# Antibody substitutions at the surface of a Gfo/Idh/MocA family oxidoreductase

The surface covered by this antibody Fv comprises the target's amino terminus, a histidine-proline-histidine loop and a neighbouring, largely hydrophobic patch bordered by arginines. It belongs to a Gfo/Idh/MocA family oxidoreductase from Paraglaciecola sp., of which the sequence may represent one domain. All structures and binding effects here are computed rather than measured.

Target: MSQTLNVALAAYGMSGQIFHAPLIAAHPHLKLACVVHRSGTSAKEHYPGVKVVRHYQQVLDDPDIHIVVVNTPNALHYPMARDALRAGKHVIVEKPFTTNITDGRDLIELAKHQSLMLTVFHNRRLQSGFKT

Starting design: VH: EVQLVQSGAEVKKPGESLKISCQAFGYDFDDYSIEWIRQMPGQGLEWIGLIIPVIGFTNYNENFKGQATLSADKSSSTAYLQWSSLKASDTAMYFCARTEKDAGGTGLLSYWGQGTMVTVSS VL: DVVMTQTPLSLPVTPGEPASISCTSGQSLVDDNGNNLLHWYLQKPGQSPKLLIYKASNRASGVPDRFSGSGSGTDFTLKISRVEAEDVGVYFCSQSLTISTTFGQGTKLEIK

Predicted structure:
Amino acid sequence: MSQTLNVALAAYGMSGQIFHAPLIAAHPHLKLACVVHRSGTSAKEHYPGVKVVRHYQQVLDDPDIHIVVVNTPNALHYPMARDALRAGKHVIVEKPFTTNITDGRDLIELAKHQSLMLTVFHNRRLQSGFKT
Amino acid sequence: EVQLVQSGAEVKKPGESLKISCQAFGYDFDDYSIEWIRQMPGQGLEWIGLIIPVIGFTNYNENFKGQATLSADKSSSTAYLQWSSLKASDTAMYFCARTEKDAGGTGLLSYWGQGTMVTVSS
Amino acid sequence: DVVMTQTPLSLPVTPGEPASISCTSGQSLVDDNGNNLLHWYLQKPGQSPKLLIYKASNRASGVPDRFSGSGSGTDFTLKISRVEAEDVGVYFCSQSLTISTTFGQGTKLEIK
Repeated sequence: MSQTLNVALAAYGMSGQIFHAPLIAAHPHLKLACVVHRSGTSAKEHYPGVKVVRHYQQVLDDPDIHIVVVNTPNALHYPMARDALRAGKHVIVEKPFTTNITDGRDLIELAKHQSLMLTVFHNRRLQSGFKT
Repeated sequence: EVQLVQSGAEVKKPGESLKISCQAFGYDFDDYSIEWIRQMPGQGLEWIGLIIPVIGFTNYNENFKGQATLSADKSSSTAYLQWSSLKASDTAMYFCARTEKDAGGTGLLSYWGQGTMVTVSS
Repeated sequence: DVVMTQTPLSLPVTPGEPASISCTSGQSLVDDNGNNLLHWYLQKPGQSPKLLIYKASNRASGVPDRFSGSGSGTDFTLKISRVEAEDVGVYFCSQSLTISTTFGQGTKLEIK
């Protein structure tokens, strides 16, 4: 069993590049293993060992991926988190968690039933504050 | 400077529960894991488990699944170890430690709390 | 779990003489980058363990150069070139190749 948990980002836009990738890459128990990026490979410039895939299903099908960060548009949070949990992946969802209460409860029950982690990411480093 | 400060010693009876705190200072709590280790009197170190506070992920020594529960409160930079239904054999010094990352992706236990002595006696 | 075995378990030493502690693992501790993920800790009486050697051979900050580590794969050695009274305590090896940390049984070093 590996020292680190392999993390995939469901998207590699602003939040992936600024928030998630740096945090994951610096953490002693996490590894940025994969990003979903439809047309680019810029992640390899900063993270040479990262695997870039075009389609989310490639992440779900990869047995080496343990955690999926659902950092996609809000409307996709529920279906993508659900599919990742069904694929046996731990899930981190960007806020907002889901767009309605019923979907949120469904994800929580699914994660509990499968004994998988489900959490909402809130990066305190980017909370507003004045700096000189 | 990095420091882990644990809650004070406890005397318990068999069947009672335990909750030990480990408060982190001098670093961003979300950037590192906290690991828990116990040491029975005169014996070696036993790894209990770890928590990755930023995501709430926990991993446990198989021998302690169902007994130990790890949690964290990010707002207070505090990790917790809970132990249900204590036995006399759970008498031990309990440590928290921070996992370090260096070049090469190594997890080191560079910073340890001072330890919390828990005595379980009838 | 990766089994870690230390020998000896008890090590009485005369001050000024060398000491050597062996640690073996049930599997190779070499990671994908070629690093040996074997570490040594010293627990002095009444204290928390402290990191002594990391990645088999690197001394932690503030550790005297009379301490050295060597070995690779499954077999590792901690050496003290000249034991001092302050070196008394229990020495543990550990591995970090897996997310579940495991420790050797410990070697109690004492002055004879």

Numbering is sequential along each chain. Each step modifies the template, meaning the best design so far.

## Heavy-chain Glu35Gly + Gly107Arg + light-chain Ile99Val

Heavy-chain Glu35 and Gly107 graze target His29 and Gln3, respectively. Light-chain Ile99 packs against target Met1, Gln3 and His29 and pairs its backbone with Ser2. Predicted engagement is greatly reduced, and no reliable pose emerges to explain why.

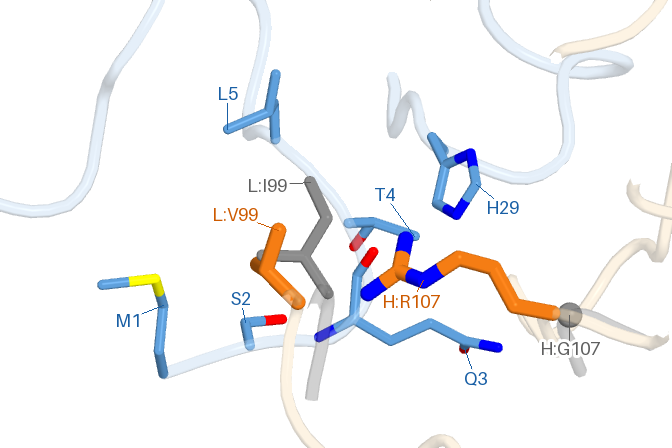
Light-chain Ile99Val and heavy-chain Gly107Arg are overlaid on the template pose near target Met1, Gln3 and His29, with old side chains gray, new ones orange and target residues blue. Each close-up shows one of several predicted models, with close polar atoms joined by dashes; only those that persist from model to model count as bonds in the text.

## Heavy-chain Ile52Phe

Heavy-chain Ile52, in CDR-H2, rests against target His27 and His29. Modelled binding falls sharply. The variant cannot be placed with confidence, but a rigid aromatic ring may be too bulky beside these histidines.

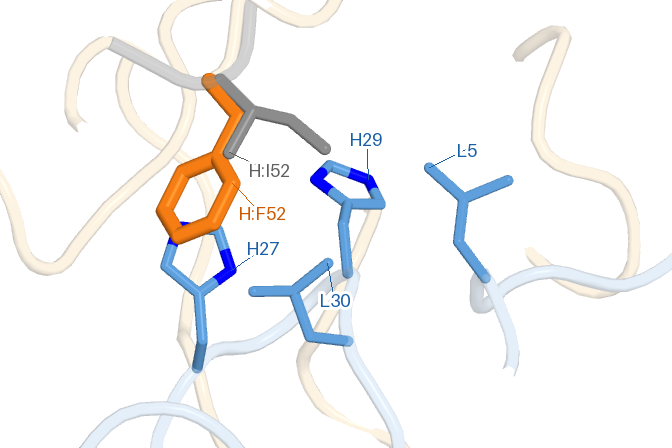
Heavy-chain Ile52Phe is overlaid on the template pose beside target His27 and His29.

## Heavy-chain Ser33Asn + Val54Ile + Thr99Val

Heavy-chain Ser33 hydrogen-bonds to target His29, Val54 meets target Leu23 and Phe121, and Thr99 lies against target Pro28 and His29. The variant is expected to come out far behind the template. Its pose is uncertain, so disturbed polar contacts around target His29 are only a possible cause.

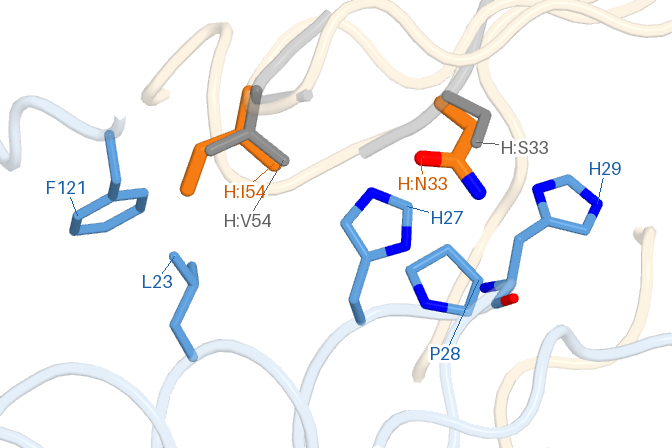
Heavy-chain Ser33Asn + Val54Ile is overlaid on the template pose near target Leu23, His29 and Phe121.

## Heavy-chain Asp31Ser + Leu50Gln + light-chain Thr98Asp

Heavy-chain Asp31 forms a salt bridge with target Arg125, while Leu50 brushes target His29 and light-chain Thr98 skims the target's amino terminus. Estimated affinity is much lower than the template's. Serine cannot keep the salt bridge, but without a dependable structure no single substitution can be blamed.

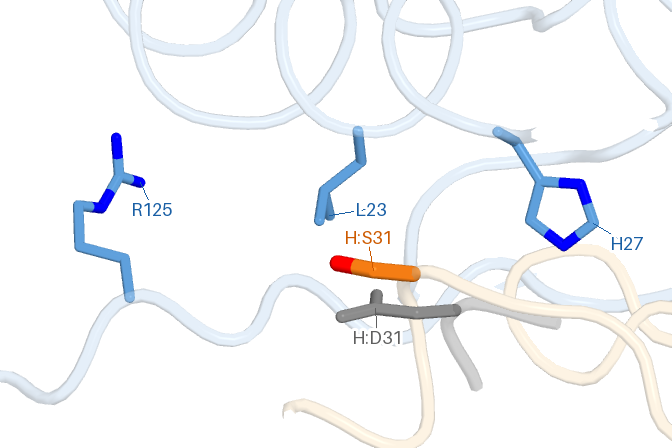
Heavy-chain Asp31Ser is shown with target Leu23, His27 and Arg125.

## Heavy-chain Val54Leu + Gly104Ser + Gly107Ile

Heavy-chain Val54 contacts target Leu23 and Phe121. In CDR-H3, Gly104 has no lasting contact and Gly107 scarcely reaches target Gln3. Predicted engagement improves, and this variant replaces the starting design as the template.

Heavy-chain Leu54 keeps valine's partners and adds target His27, Ile107 packs against target Gln3, Pro28 and His29, and Ser104 remains unengaged. Heavy-chain Ile55 also reaches target Phe121, although light-chain Ser96 loses its backbone hydrogen bond to target Gln3. The larger aliphatic side chains probably enclose the histidine loop more fully, but their separate contributions are unresolved.

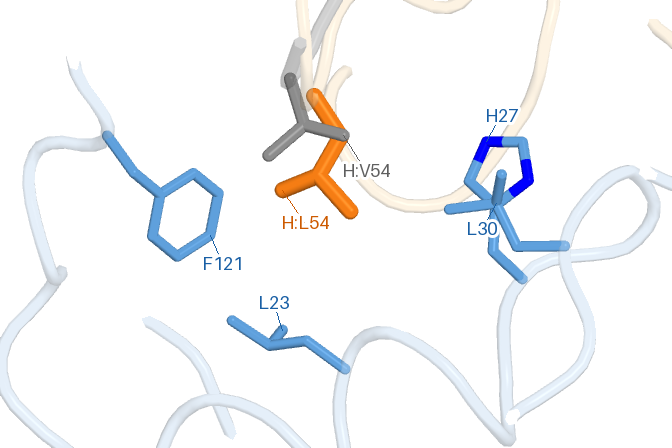
Heavy-chain Val54Leu is shown with target Leu23, His27 and Phe121.

## Heavy-chain Asp31Thr + Thr99Trp + Lys101Asp

In this template, heavy-chain Asp31 pairs with target Arg124, Thr99 contacts target His29, and Lys101 lies against target Pro28, hydrogen-bonding to its backbone. Computed binding drops steeply, leaving no trustworthy pose. Crowding by tryptophan and the altered charges are both plausible causes.

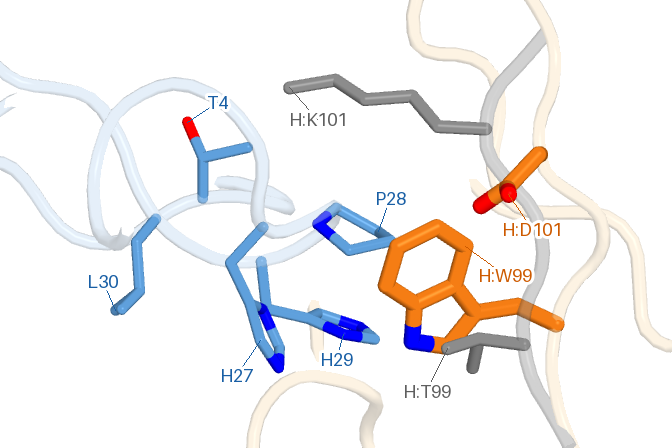
Heavy-chain Thr99Trp + Lys101Asp is overlaid on the template pose near target Pro28 and His29.

## Heavy-chain Tyr32Phe + Ser33His + Ile55Leu

Heavy-chain Tyr32 rests on target Pro28, Ser33 hydrogen-bonds to target His29, and Ile55 covers target Ile92, Met117 and Phe121. The variant is predicted to trail far behind the template, with no settled pose. As in the third step, enlarging heavy-chain Ser33 may crowd target His29, though neither step isolates it.

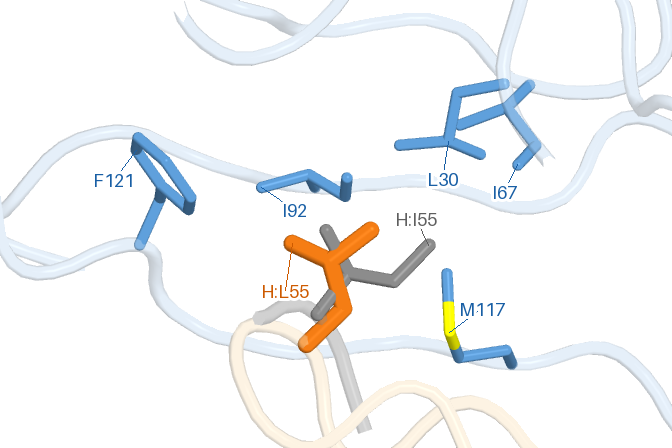
Heavy-chain Ile55Leu is overlaid on the template pose near target Ile92, Met117 and Phe121.

## Heavy-chain Phe57Met + Ile107Val + light-chain Ser96Lys

Heavy-chain Phe57 contacts target Leu5, His90 and Met117, while Ile107 spans target Gln3, Pro28 and His29. Light-chain Ser96 grazes target Gln3. Affinity is estimated to be lower than the template's.

Both heavy-chain replacements keep their partners, Val107 adds a backbone hydrogen bond to target Gln3, and light-chain Lys96 brushes target Gln3 and His29. These contacts do not explain the decline, which might reflect lost aromatic surface or a poorly accommodated charge.

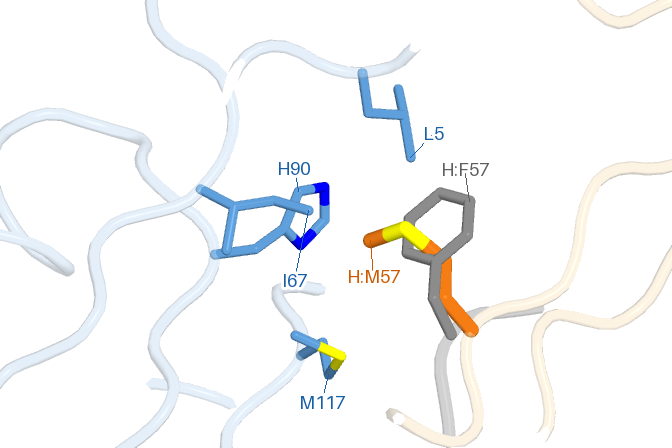
Heavy-chain Phe57Met is shown with target Leu5, His90 and Met117.

## Heavy-chain Gly56Gln + light-chain Leu97Tyr + Ile99Val

Heavy-chain Gly56 skims target Met117. Light-chain Leu97 lightly touches target Ser2 and Gln3, while Ile99 holds the target's amino terminus through packing and backbone hydrogen bonds. Predicted engagement is severely reduced, and the pose is unresolved. Light-chain Ile99Val recurs from the first step, making it a suspect without establishing a cause.

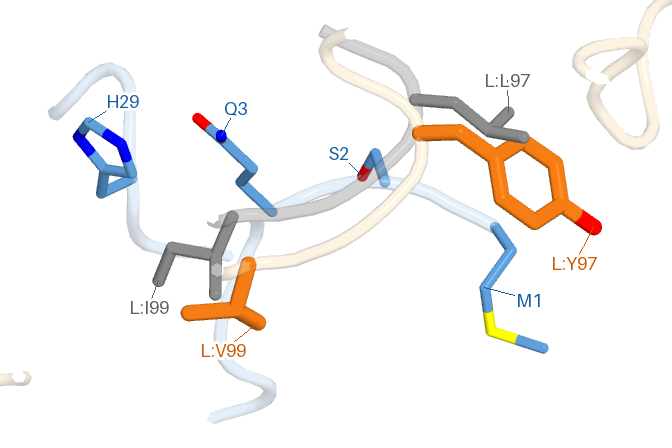
Light-chain Leu97Tyr + Ile99Val is shown with target Met1, Ser2, Gln3 and His29.

## Heavy-chain Asp30Thr

Heavy-chain Asp30, originally salt-bridged to target Arg124, now only grazes that residue and target His27. Modelled binding rises, and the substitution enters the template. Heavy-chain Thr30 brushes target His27, while Ile55 gains packing against target Leu30. Removing a poorly paired charge may lower the cost of shedding water on binding.

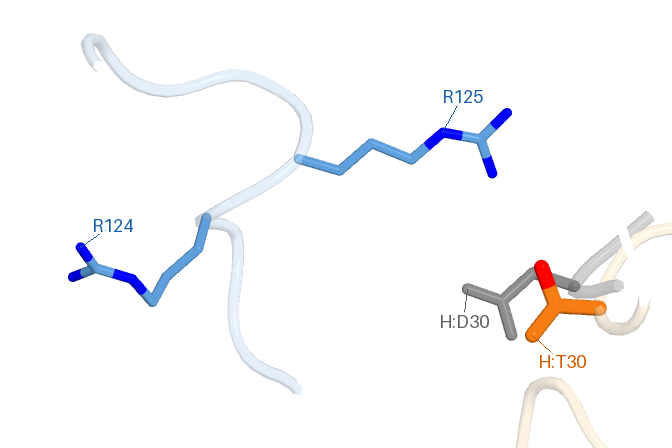
Heavy-chain Asp30Thr is shown with target Arg124 and Arg125.

## Heavy-chain Thr106Val

Heavy-chain Thr106, in CDR-H3, has no persistent target contact. The variant is expected to finish about level with the template, which is retained. Valine only grazes target Gln3, suggesting that exchanging a hydroxyl for a methyl matters little here.

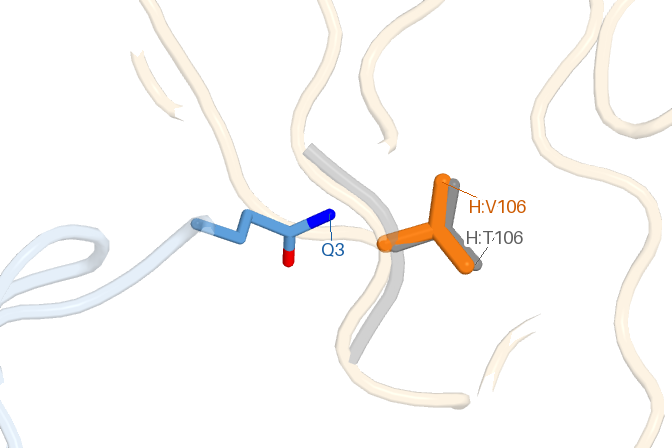
Heavy-chain Thr106Val is shown with target Gln3.

## Heavy-chain Tyr32Ile + Gly56Val + light-chain Ile99Leu

Heavy-chain Tyr32 lies on target Pro28, and Gly56 brushes target Met117. Light-chain Ile99 packs against target Met1, Gln3, Leu5 and His29, with backbone hydrogen bonds to Met1 and Ser2. Estimated affinity is far below the template's.

Heavy-chain Ile32 trades the proline packing for a backbone hydrogen bond to target His27, and Val56 makes no stable contact. Light-chain Leu99 retains only target Gln3, Leu5 and His29. Heavy-chain Ile55 and Ile107 lose target Leu30 and His29, respectively, suggesting a poorer fit despite gains elsewhere.

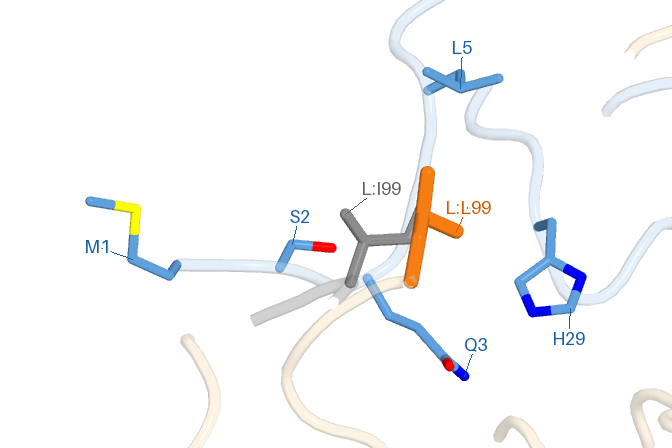
Light-chain Ile99Leu is shown with target Met1, Ser2, Gln3, Leu5 and His29.

## Light-chain Ile99Leu

Light-chain Ile99, which holds the target's amino terminus and His29, now changes alone. Predicted engagement is comparable, and the template stands. Leucine again releases target Met1 and Ser2, perhaps offset by new contacts to target Gln3 from heavy-chain Ile107 and light-chain Leu37. The preceding loss therefore probably involves heavy-chain Tyr32Ile, Gly56Val or both.

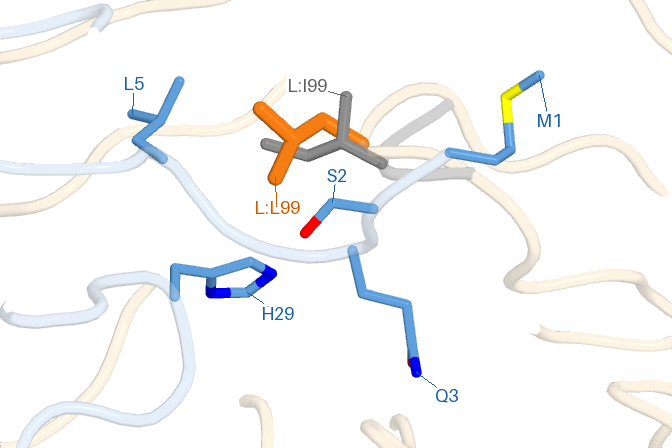
Light-chain Ile99Leu is shown beside target Met1, Gln3, Leu5 and His29.

## Heavy-chain Glu100Thr + Lys101Pro + light-chain Ile99Leu

Heavy-chain Glu100 has no steady partner, Lys101 packs against and hydrogen-bonds to target Pro28, and light-chain Ile99 holds the target's amino terminus. Computed binding goes up, and all three substitutions are kept.

Heavy-chain Thr100 remains unengaged, while Pro101 keeps the packing without the hydrogen bond. Light-chain Leu99 contacts target Gln3, Leu5 and His29, and its neighbour Thr98 takes up target Met1. Heavy-chain Ile107 gains a backbone hydrogen bond to target Gln3. Because the light-chain substitution alone appears neutral, the gain probably requires one or both heavy-chain changes, perhaps through proline stiffening CDR-H3.

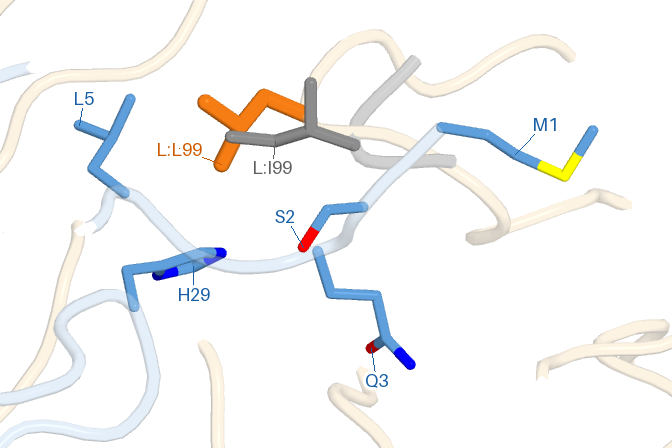
Light-chain Ile99Leu is shown near target Met1, Ser2, Gln3, Leu5 and His29.

## The resulting design and the target's preferences

The best design carries heavy-chain Asp30Thr + Val54Leu + Glu100Thr + Lys101Pro + Gly104Ser + Gly107Ile and light-chain Ile99Leu. Its predicted binding is far better than that of the starting design, and its interface is confidently modelled.

Final design: VH: EVQLVQSGAEVKKPGESLKISCQAFGYDFTDYSIEWIRQMPGQGLEWIGLIIPLIGFTNYNENFKGQATLSADKSSSTAYLQWSSLKASDTAMYFCARTTPDASGTILLSYWGQGTMVTVSS VL: DVVMTQTPLSLPVTPGEPASISCTSGQSLVDDNGNNLLHWYLQKPGQSPKLLIYKASNRASGVPDRFSGSGSGTDFTLKISRVEAEDVGVYFCSQSLTLSTTFGQGTKLEIK

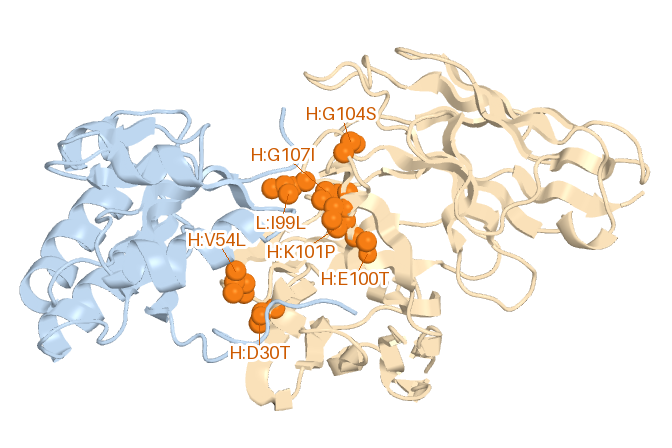
The whole complex shows the target in pale blue and the antibody in pale orange, with substituted side chains as orange spheres.

The predictions favor close, mostly nonpolar packing around target His27, Pro28 and His29. The heavy chain supplies it through aliphatic Leu50, Ile52, Leu54 and Ile107, the rings of Tyr32 and Pro101, and small, polar Ser33 and Thr99. Hydrophobic heavy-chain Ile55 and Phe57 cover the patch around target Ile92 and Met117, while light-chain position 99 accepts isoleucine or leucine against the target's amino terminus. At heavy-chain position 30, neutral threonine is preferred to aspartate, and the final interface has no modelled salt bridge.

The clearest change to avoid is phenylalanine at heavy-chain position 52. More tentatively, since the evidence comes from combined substitutions, the predictions disfavor enlarging heavy-chain Ser33 or Gly56, replacing heavy-chain Asp31 or Thr99, removing the rings of heavy-chain Tyr32 or Phe57, and shortening light-chain residue 99 to valine.